User: My target is the large ribosomal subunit protein uL23. How does this antibody Fv sit on it?

Target: MSREAMYDIVRAPLITEKATALSEKNQVAFKVAIDATKPEIKVAVETLFGVKVLGVNTLVQKGKTKRFKGRPGQRSDVKKAFVQLAEGQSIDLTAKLV

Starting design: VH: QVQLQESGPGLVKPSETLSLTCTVSGFPVSDYNLHWVRQAPGKGLEWLGVIEINGTPEYNTPFTSRLTISVDTSKNQFSLKLSSVTAADTAVYYCARQNGAALDHWGQGTLVTVSS VL: EIVLTQSPDFQSVTPKEKVTITCRASQSIGSALHWYQQKPDQSPKLLIKHASELESGIPSRFSGSGSGTDFTLTINSLEAEDAATYYCQQTYSEPFTFGQGTKLEIK

A model of the two together, with the target as the first chain:
């Protein structure tokens, strides 16, 4: 898997109040490609950031429907990954990767 | 606490193999991607390659046929071997740790001179 | 391979002045650009990661900006200890590459 493909899988860090709590527990949250698998996310995070991933949990969050004229659906869905790092590791990143 | 230290012969004869070891403390080598970078005297930095957490090495294109990077988790070390050296391989060699995408800790460097 | 071209190659600068160093990538690399400082006879030291994120322990007079192909390292009020060679590095695509370096000297 190329580094460009890894950036397509791991897209952006999630900077929220919940993401801050995860950082305190050696966890990092990312927005990932909707079709990304846990093994792919693990490889991408390890390769891109040079850290050891102990586990990956994913969820799909349905997009919030805007009441202006948007249609709900697959286009607004977001897949999130919660990545457990080895003890003493962190990824200090607040900017979009690509 | 985090320390990397290069070691190996400072003088290598042309056509022979340059062999260096990076001894690491403050973290396990198995938890980070680990890099070799060199700097010819008076010149800039040149990336040589990386050994990834999963044990997979990646090498800079000009070195793919001559370079081997390996890891020894039991000794908390990783190594560089560069075969068929010439005077152009004279440089200070650095080992470095990747944290995030950048190299956050570097060894002090070791000069290797290739000379008859 | 991605070529990084720094400008200038060399600059002589008066203390307390603002210094700007540029790095141009031969293709878009997003924010996968990092800055290192190397003082004479020393190892490189990470200053800025991901184009603009200051590494812990680095003085706030250092800052980085840019994305895509054009990147800038800024030292807002130069100190004598900042005399060094500065390198950019891209980690977007292998092989990873460094710029040729920018040497700063104090007038």
């Amino acid at each position: 898997m190329s580094r460009e493909a890894m950036y397509d899988i791991v897209r952006a860090p999630l900077i929220t109040e919940k993401a801050t709590a995860l950082s305190e527990k050696n966890q990092v949250a990312f927005k990932v490609a909707i079709d990304a698998t846990k093994p792919e996310i693990k490889v991408a995070v390890e390769t891109l950031f040079g850290v050891k991933v102990l586990g990956v949990n994913t969820l799909v969050q349905k997009g919030k429907t805007k009441r202006f004229k948007g249609r709900p659906g697959q286009r607004s869905d977001v897949k999130k990954a919660f990545v457990q790092l080895a003890e003493g590791q962190s990824i200090d990143l607040t900017a979009k990767l690509v | 606490q985090v320390q990397l230290q290069e070691s190996g012969p400072g003088l290598v004869k042309p056509s022979e193999t340059l062999s260096l070891t990076c001894t690491v403390s403050g973290f396990p080598v198995s938890d980070y991607n680990l890099h070799w970078v060199r700097q010819a005297p008076g010149k800039g930095l040149e990336w040589l390659g990386v050994i990834e957490i999963n044990g997979t090495p990646e090498y800079n294109t000009p070195f793919t046929s001559r370079l081997t990077i390996s890891v020894d988790t039991s000794k908390n070390q990783f190594s560089l071997k560069l075969s068929s050296v010439t005077a152009a391989d004279t440089a200070v060699y650095y080992c470095a740790r990747q944290n995030g995408a950048a190299l956050d800790h570097w060894g002090q460097g070791t000069l290797v001179t290739v000379s008859s | 391979e991605i070529v990084l071209t720094q400008s200038p190659d060399f600059q002589s600068v008066t203390p307390k002045e603002k210094v700007t160093i540029t790095c141009r990538a031969s293709q878009s690399i997003g924010s996968a650009l990092h800055w290192y400082q190397q003082k004479p006879d020393q190892s490189p030291k990470l200053l800025i990661k991901h184009a603009s994120e200051l590494e812990s322990g680095i003085p706030s007079r250092f800052s980085g900006s840019g994305s895509g192909t054009d990147f800038t390292l800024t030292i807002n009020s130069l100190e004598a200890e900042d005399a060094a060679t500065y390198y950019c590095q891209q980690t977007y695509s292998e092989p990873f590459t460094f710029g040729q370096g920018t040497k700063l000297e104090i007038k």

Reply: The heavy chain holds the end of a target helix and the stretch after it, Glu46 to Lys52, largely through hydrogen bonds to the backbone, and also reaches Gln89. The light chain meets the target's tail, Asp92 to Val98, and its helical Arg3, Glu4 and Tyr7. Numbering runs sequentially along each chain. All structures and binding outcomes here are computed predictions, not measurements.

User: What happens to affinity on changing heavy asparagine 33 to arginine?

Reply: Predicted affinity falls sharply. Heavy Asn33 hydrogen-bonds to the backbone of target Glu46 and Thr47 and rests against Gly50. The variant cannot be placed reliably, perhaps because arginine is too long for such close bonding.

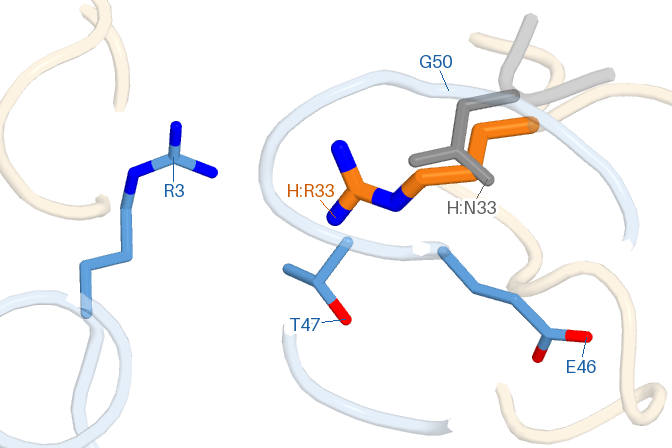
Heavy asparagine 33 to arginine near target Glu46, Thr47 and Gly50, with the old side chain gray, the new orange and target residues blue. Throughout, dashed lines are the polar contacts of just the one model drawn; only those that persist from model to model count as bonds in the text.

User: Does heavy isoleucine 53 to arginine bind worse than the working design?

Reply: Yes, it is predicted to be far worse. Heavy Ile53 lies against target Glu46, Val51 and Lys52. Arginine gives no dependable complex, suggesting that a long, charged side chain cannot replace this compact hydrophobic contact.

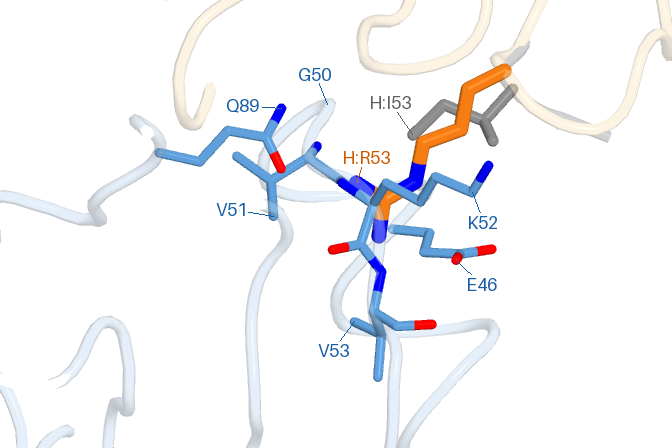
Heavy isoleucine 53 to arginine, overlaid on the earlier pose, near target Glu46, Val51 and Lys52.

User: I need something at least as good as the working design. Does combining heavy glutamate 52 to arginine, heavy glycine 100 to glutamate and light tyrosine 92 to methionine clear that bar?

Reply: No, the prediction falls far short. Heavy Glu52 only grazes target Thr47, heavy Gly100 bonds backbone to backbone with target Phe49, and light Tyr92 covers target Glu4, Tyr7 and Val98. The new arrangement is uncertain, and no single change can be blamed.

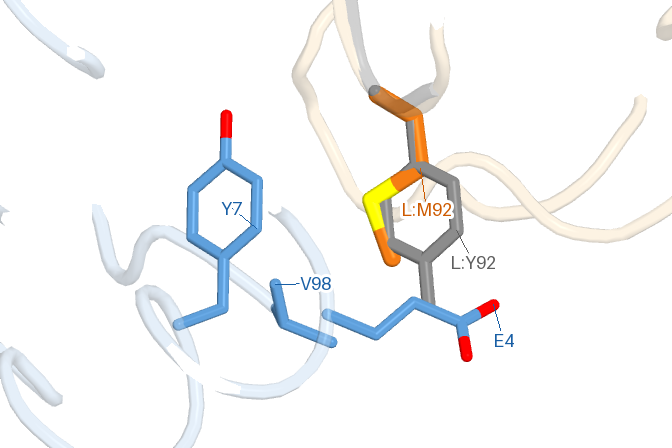
Light tyrosine 92 to methionine, overlaid on the earlier pose, near target Glu4, Tyr7 and Val98.

User: Any binding benefit from light tyrosine 92 to valine?

Reply: None, it is a large predicted liability, with no clear binding position. Short, branched valine probably cannot reach across target Glu4, Tyr7 and Val98 as tyrosine does.

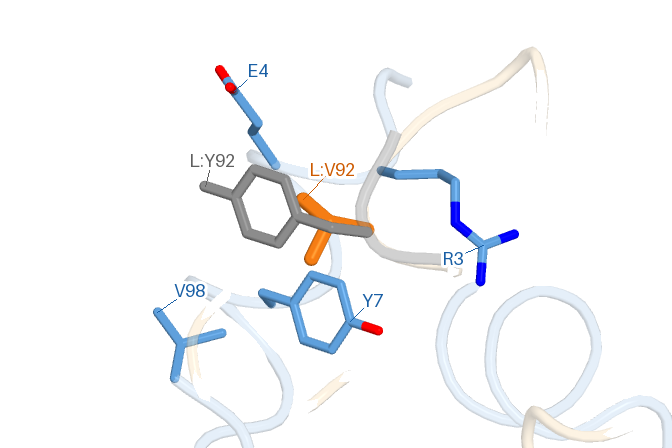
Light tyrosine 92 to valine, overlaid on the earlier pose, near target Glu4, Tyr7 and Val98.

User: Does heavy isoleucine 53 to valine sacrifice binding strength?

Reply: Yes, much of the predicted strength goes, and the placement becomes unreliable. Valine keeps the hydrophobic character and is just one carbon smaller, so the fit against target Glu46, Val51 and Lys52 seems to depend closely on size.

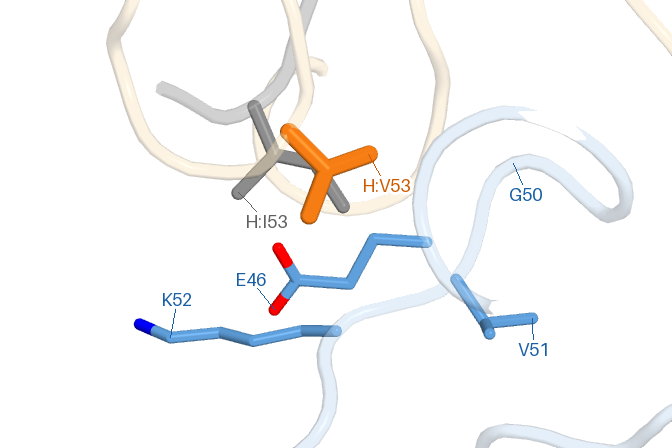
Heavy isoleucine 53 to valine beside target Glu46, Val51 and Lys52.

User: Would heavy glutamine 98 to tyrosine be a step backward?

Reply: Yes, modelled binding worsens greatly. Heavy Gln98 hydrogen-bonds to the backbone of target Leu48 and nestles against Phe49 and Gly50. Tyrosine's contacts are unresolved, but its rigid ring may crowd this spot.

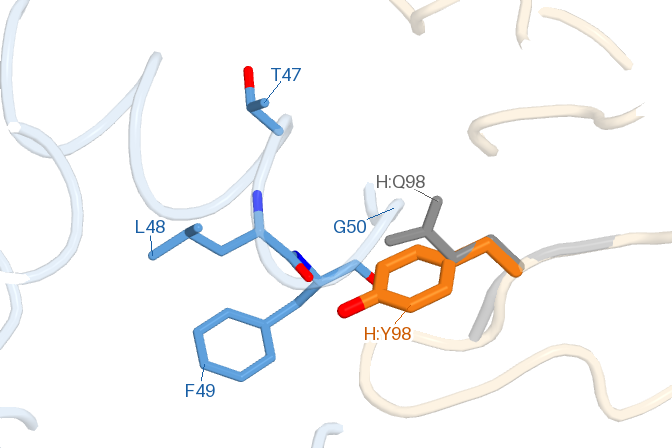
Heavy glutamine 98 to tyrosine, overlaid on the earlier pose, near target Leu48, Phe49 and Gly50.

User: What does heavy glutamine 98 to glutamate do to affinity?

Reply: Computed affinity drops steeply, leaving no trustworthy structure. Glutamate has nearly glutamine's shape, but it cannot donate a hydrogen bond to target Leu48, and its charge is probably costly to bury beside Phe49 and Gly50.

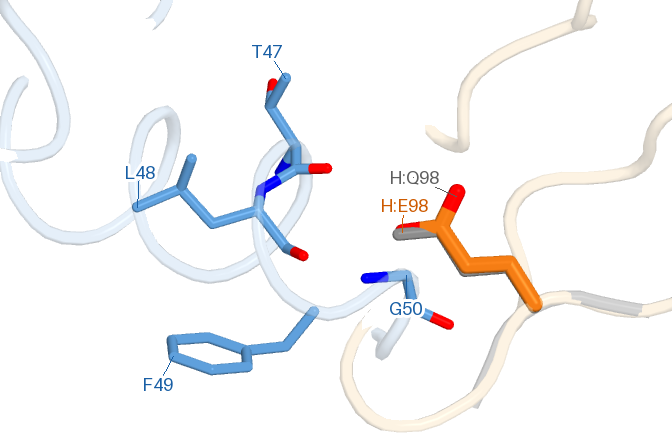
Heavy glutamine 98 to glutamate, overlaid on the earlier pose, near target Leu48, Phe49 and Gly50.

User: Is light histidine 50 to arginine worse than the working design?

Reply: Yes, far worse in the prediction. Light His50 leans on target Leu93, while the arginine variant finds no convincing fit. A compact, mostly neutral ring plausibly suits that hydrophobic neighbor better.

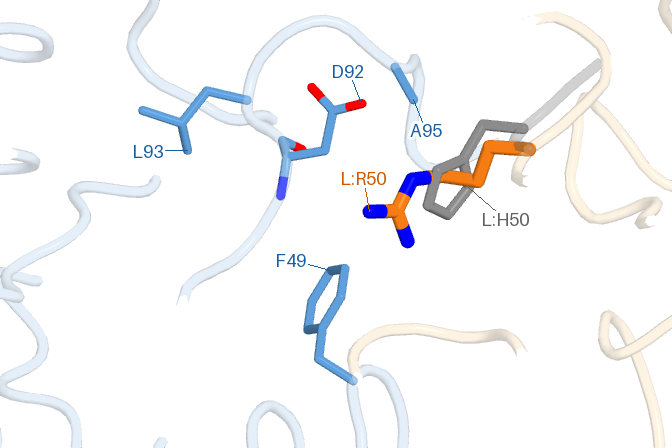
Light histidine 50 to arginine near target Asp92 and Leu93.

User: Does a step with heavy tyrosine 32 to aspartate, light lysine 49 to glycine and light serine 93 to isoleucine at least match the working design?

Reply: No, it is expected to fall well short. Heavy Tyr32 rests on target Gln89, light Lys49 forms a salt bridge with target Asp92, and light Ser93 skims target Arg3. Removing the ring or the charge could hurt, but the changes come together and the resulting geometry is uncertain.

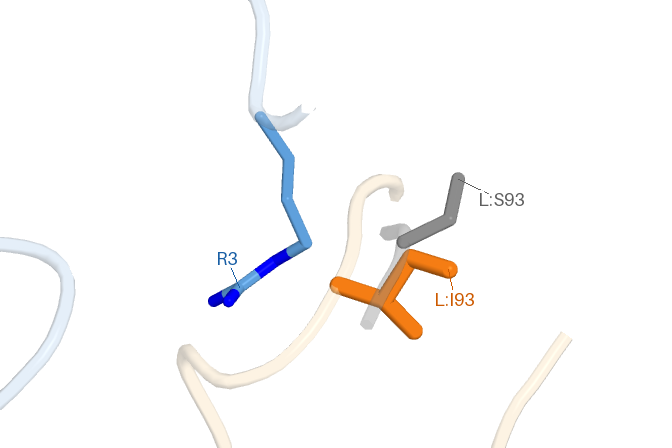
Light serine 93 to isoleucine beside target Arg3.

User: Is there any benefit from heavy glycine 100 to asparagine?

Reply: Yes, a predicted benefit. Heavy Asn100 keeps the backbone bond to target Phe49, adds hydrogen bonds to the backbone of Ser90 and Asp92, and touches Ile91. Heavy Ala101 also gains a backbone bond to target Phe49. The small amide appears to bridge two stretches of the target, and this change joins the working design.

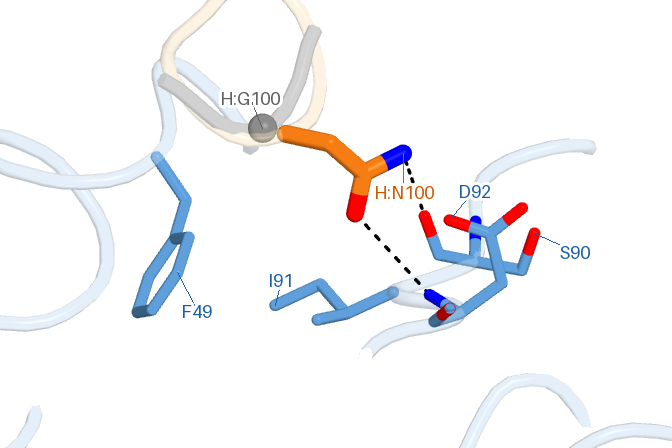
Heavy glycine 100 to asparagine among target Phe49, Ser90, Ile91 and Asp92.

User: Do heavy tyrosine 32 to arginine, light serine 31 to glycine and light serine 52 to glycine together cost binding strength?

Reply: Yes, the predicted cost is large. Beforehand, heavy Tyr32 meets target Gln89, light Ser31 bonds to the backbone of target Lys96 and Leu97, and light Ser52 brushes target Ala95. Afterward, no reliable complex emerges. The missing ring or looser glycine-containing loops might be responsible.

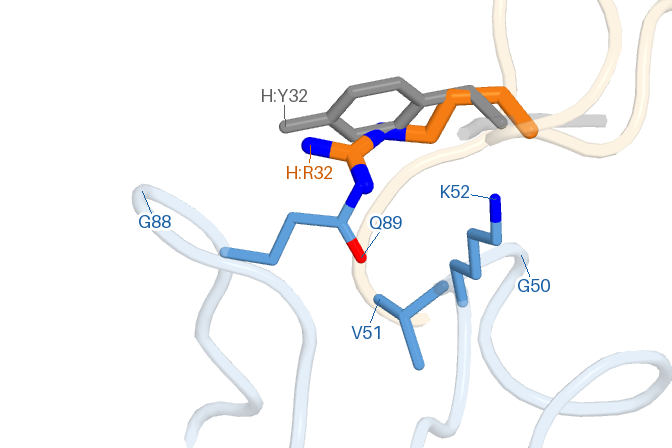
Heavy tyrosine 32 to arginine near target Lys52 and Gln89.

User: Would heavy aspartate 31 to threonine, light lysine 49 to glutamate and light tyrosine 92 to phenylalanine set the binder back?

Reply: Yes, predicted binding worsens severely, and the new contacts cannot be assigned. Heavy Asp31 and light Lys49 give up the charges that pair with target Lys52 and Asp92, respectively, while light Tyr92, against target Glu4, Tyr7 and Val98, loses its hydroxyl. Repulsion from target Asp92 is plausible, though this step does not isolate it.

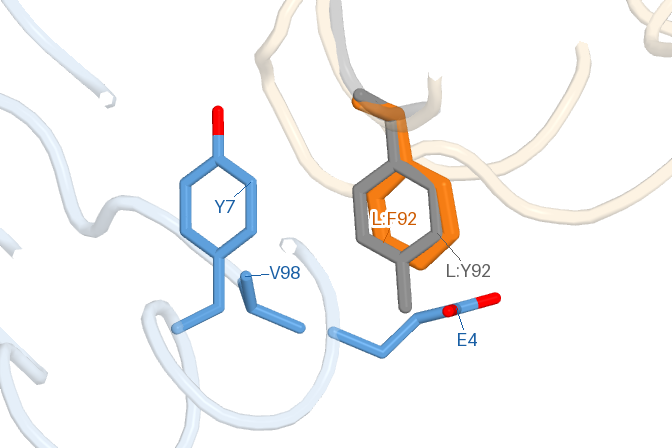
Light tyrosine 92 to phenylalanine, overlaid on the earlier pose, near target Glu4, Tyr7 and Val98.

User: How does affinity respond to heavy aspartate 31 to glutamine, heavy glutamine 98 to arginine and heavy alanine 101 to tryptophan?

Reply: Modelled affinity falls a long way. Heavy Asp31 holds target Lys52 and Gln89, while heavy Gln98 and Ala101 sit close to the target backbone around Phe49. Every replacement is larger, so crowding is possible, but there is no dependable structure to show it.

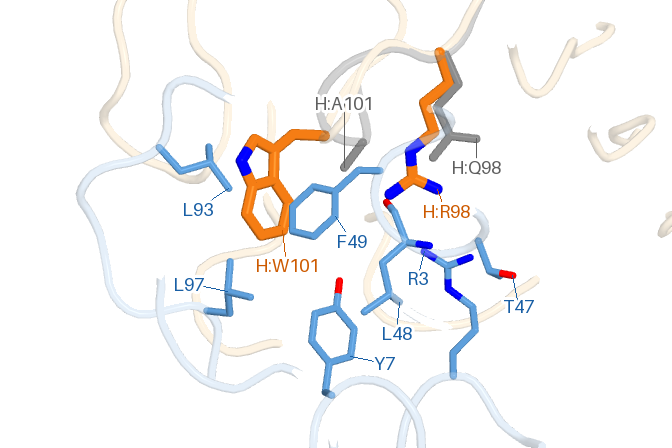
Heavy alanine 101 to tryptophan and glutamine 98 to arginine, overlaid on the earlier pose, near target Leu48, Phe49 and Leu93.

User: Is binding worse with heavy asparagine 54 to serine, light glutamate 53 to threonine and light tyrosine 92 to arginine?

Reply: No, it is predicted to be better. Light Arg92 keeps contact with target Tyr7 and loses Val98, but adds a salt bridge to Glu4 and a bond from its backbone to Arg3. Light Thr53 retains only a hydrogen bond to target Thr94, where glutamate spans Leu93 to Ala95. Heavy position 54 makes no lasting contact either way.

Elsewhere, light Ser31 loses its backbone bond to target Leu97, and light Glu94 eases off target Arg3. The new salt bridge may offset these losses, but the contacts do not settle the cause. All three changes carry forward.

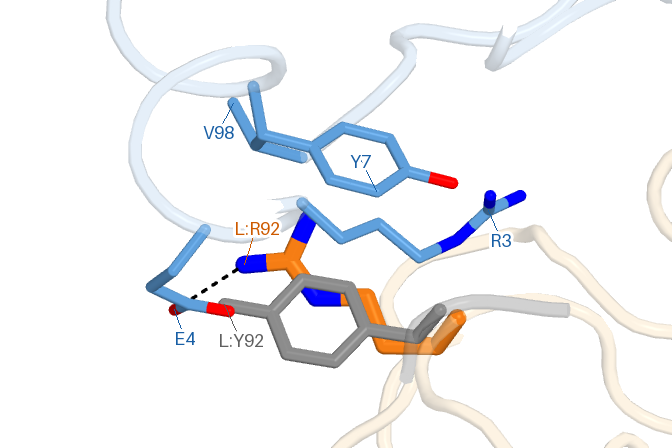
Light tyrosine 92 to arginine near target Arg3, Glu4 and Tyr7.

User: Do light serine 31 to arginine, light arginine 92 to tyrosine and light glutamate 94 to leucine meet the new bar?

Reply: Yes, and the prediction surpasses it. Light Arg31 lies against target Ala95, replacing serine's bond to the Lys96 backbone. Light Tyr92 trades the salt bridge for close contact with target Glu4 and stays on Tyr7. Light Leu94 presses on target Arg3, which glutamate hardly reaches, and light Thr53 picks up target Leu93. Better overall packing may explain the gain, and all three changes enter the working design.

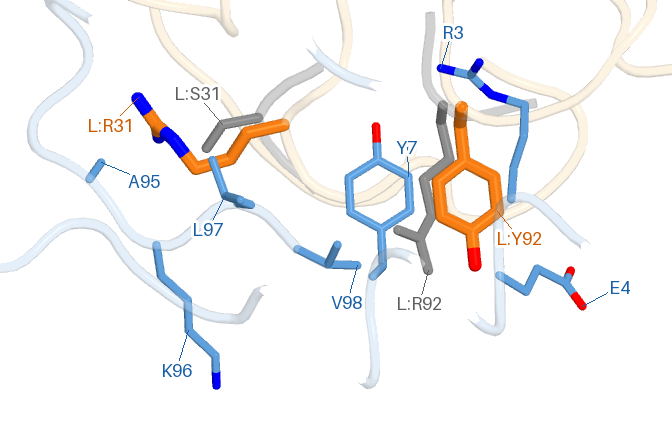
Light arginine 92 to tyrosine and serine 31 to arginine near target Glu4, Tyr7 and Ala95.

User: Any benefit from heavy aspartate 31 to tyrosine, heavy glutamate 52 to tyrosine and light arginine 31 to serine?

Reply: None, the set is a predicted liability. Heavy Tyr31 gains target Ala86 but loses the backbone bond to Lys52. Heavy Tyr52 settles against target Thr47, while light Ser31 only skims target Ala95 and Lys96. Heavy Ala101 also loses its bond to target Phe49, and light Tyr92 leaves target Glu4. These losses seem to outweigh both the added packing and relief of a like-charge contact between light Glu55 and target Asp92.

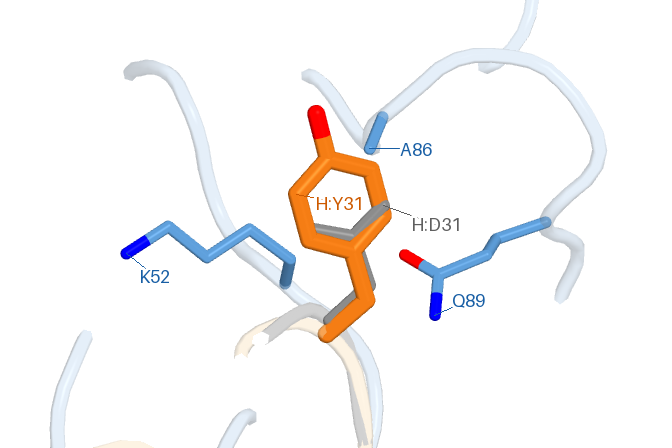
Heavy aspartate 31 to tyrosine near target Lys52, Ala86 and Gln89.

User: Which design is best overall, and what does this target want?

Reply: The working design ranks far above the start, with a confidently predicted interface. It carries heavy Ser54 and Asn100 with light Arg31, Thr53 and Leu94.

Final design: VH: QVQLQESGPGLVKPSETLSLTCTVSGFPVSDYNLHWVRQAPGKGLEWLGVIEISGTPEYNTPFTSRLTISVDTSKNQFSLKLSSVTAADTAVYYCARQNNAALDHWGQGTLVTVSS VL: EIVLTQSPDFQSVTPKEKVTITCRASQSIGRALHWYQQKPDQSPKLLIKHASTLESGIPSRFSGSGSGTDFTLTINSLEAEDAATYYCQQTYSLPFTFGQGTKLEIK

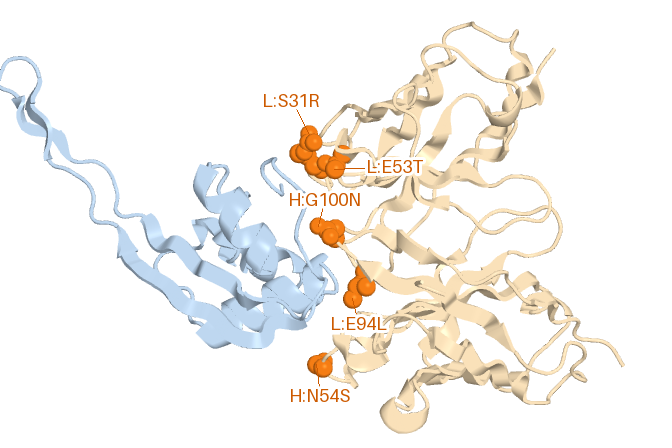
The final complex, with the target pale blue, the binder pale orange and side chains that differ from the start as orange spheres.

The predictions favor neutral amides at heavy 33, 98 and 100, fitted closely to the target backbone around Glu46 to Gly50 and Ser90 to Asp92. Heavy Asn100 is the only gain shown in isolation. They also favor isoleucine at heavy 53, histidine at light 50 against target Leu93, and a far-reaching side chain such as tyrosine at light 92 against target Tyr7.

Combined changes give weaker support to heavy Asp31 at target Lys52, heavy Tyr32 at target Gln89, a small heavy Ala101, light Lys49 opposite target Asp92, and packing from light Arg31 and Leu94. The predictions advise against arginine at heavy 33, heavy 53 or light 50, bulk or charge at heavy 98, and trimming heavy 53 or light 92 to valine.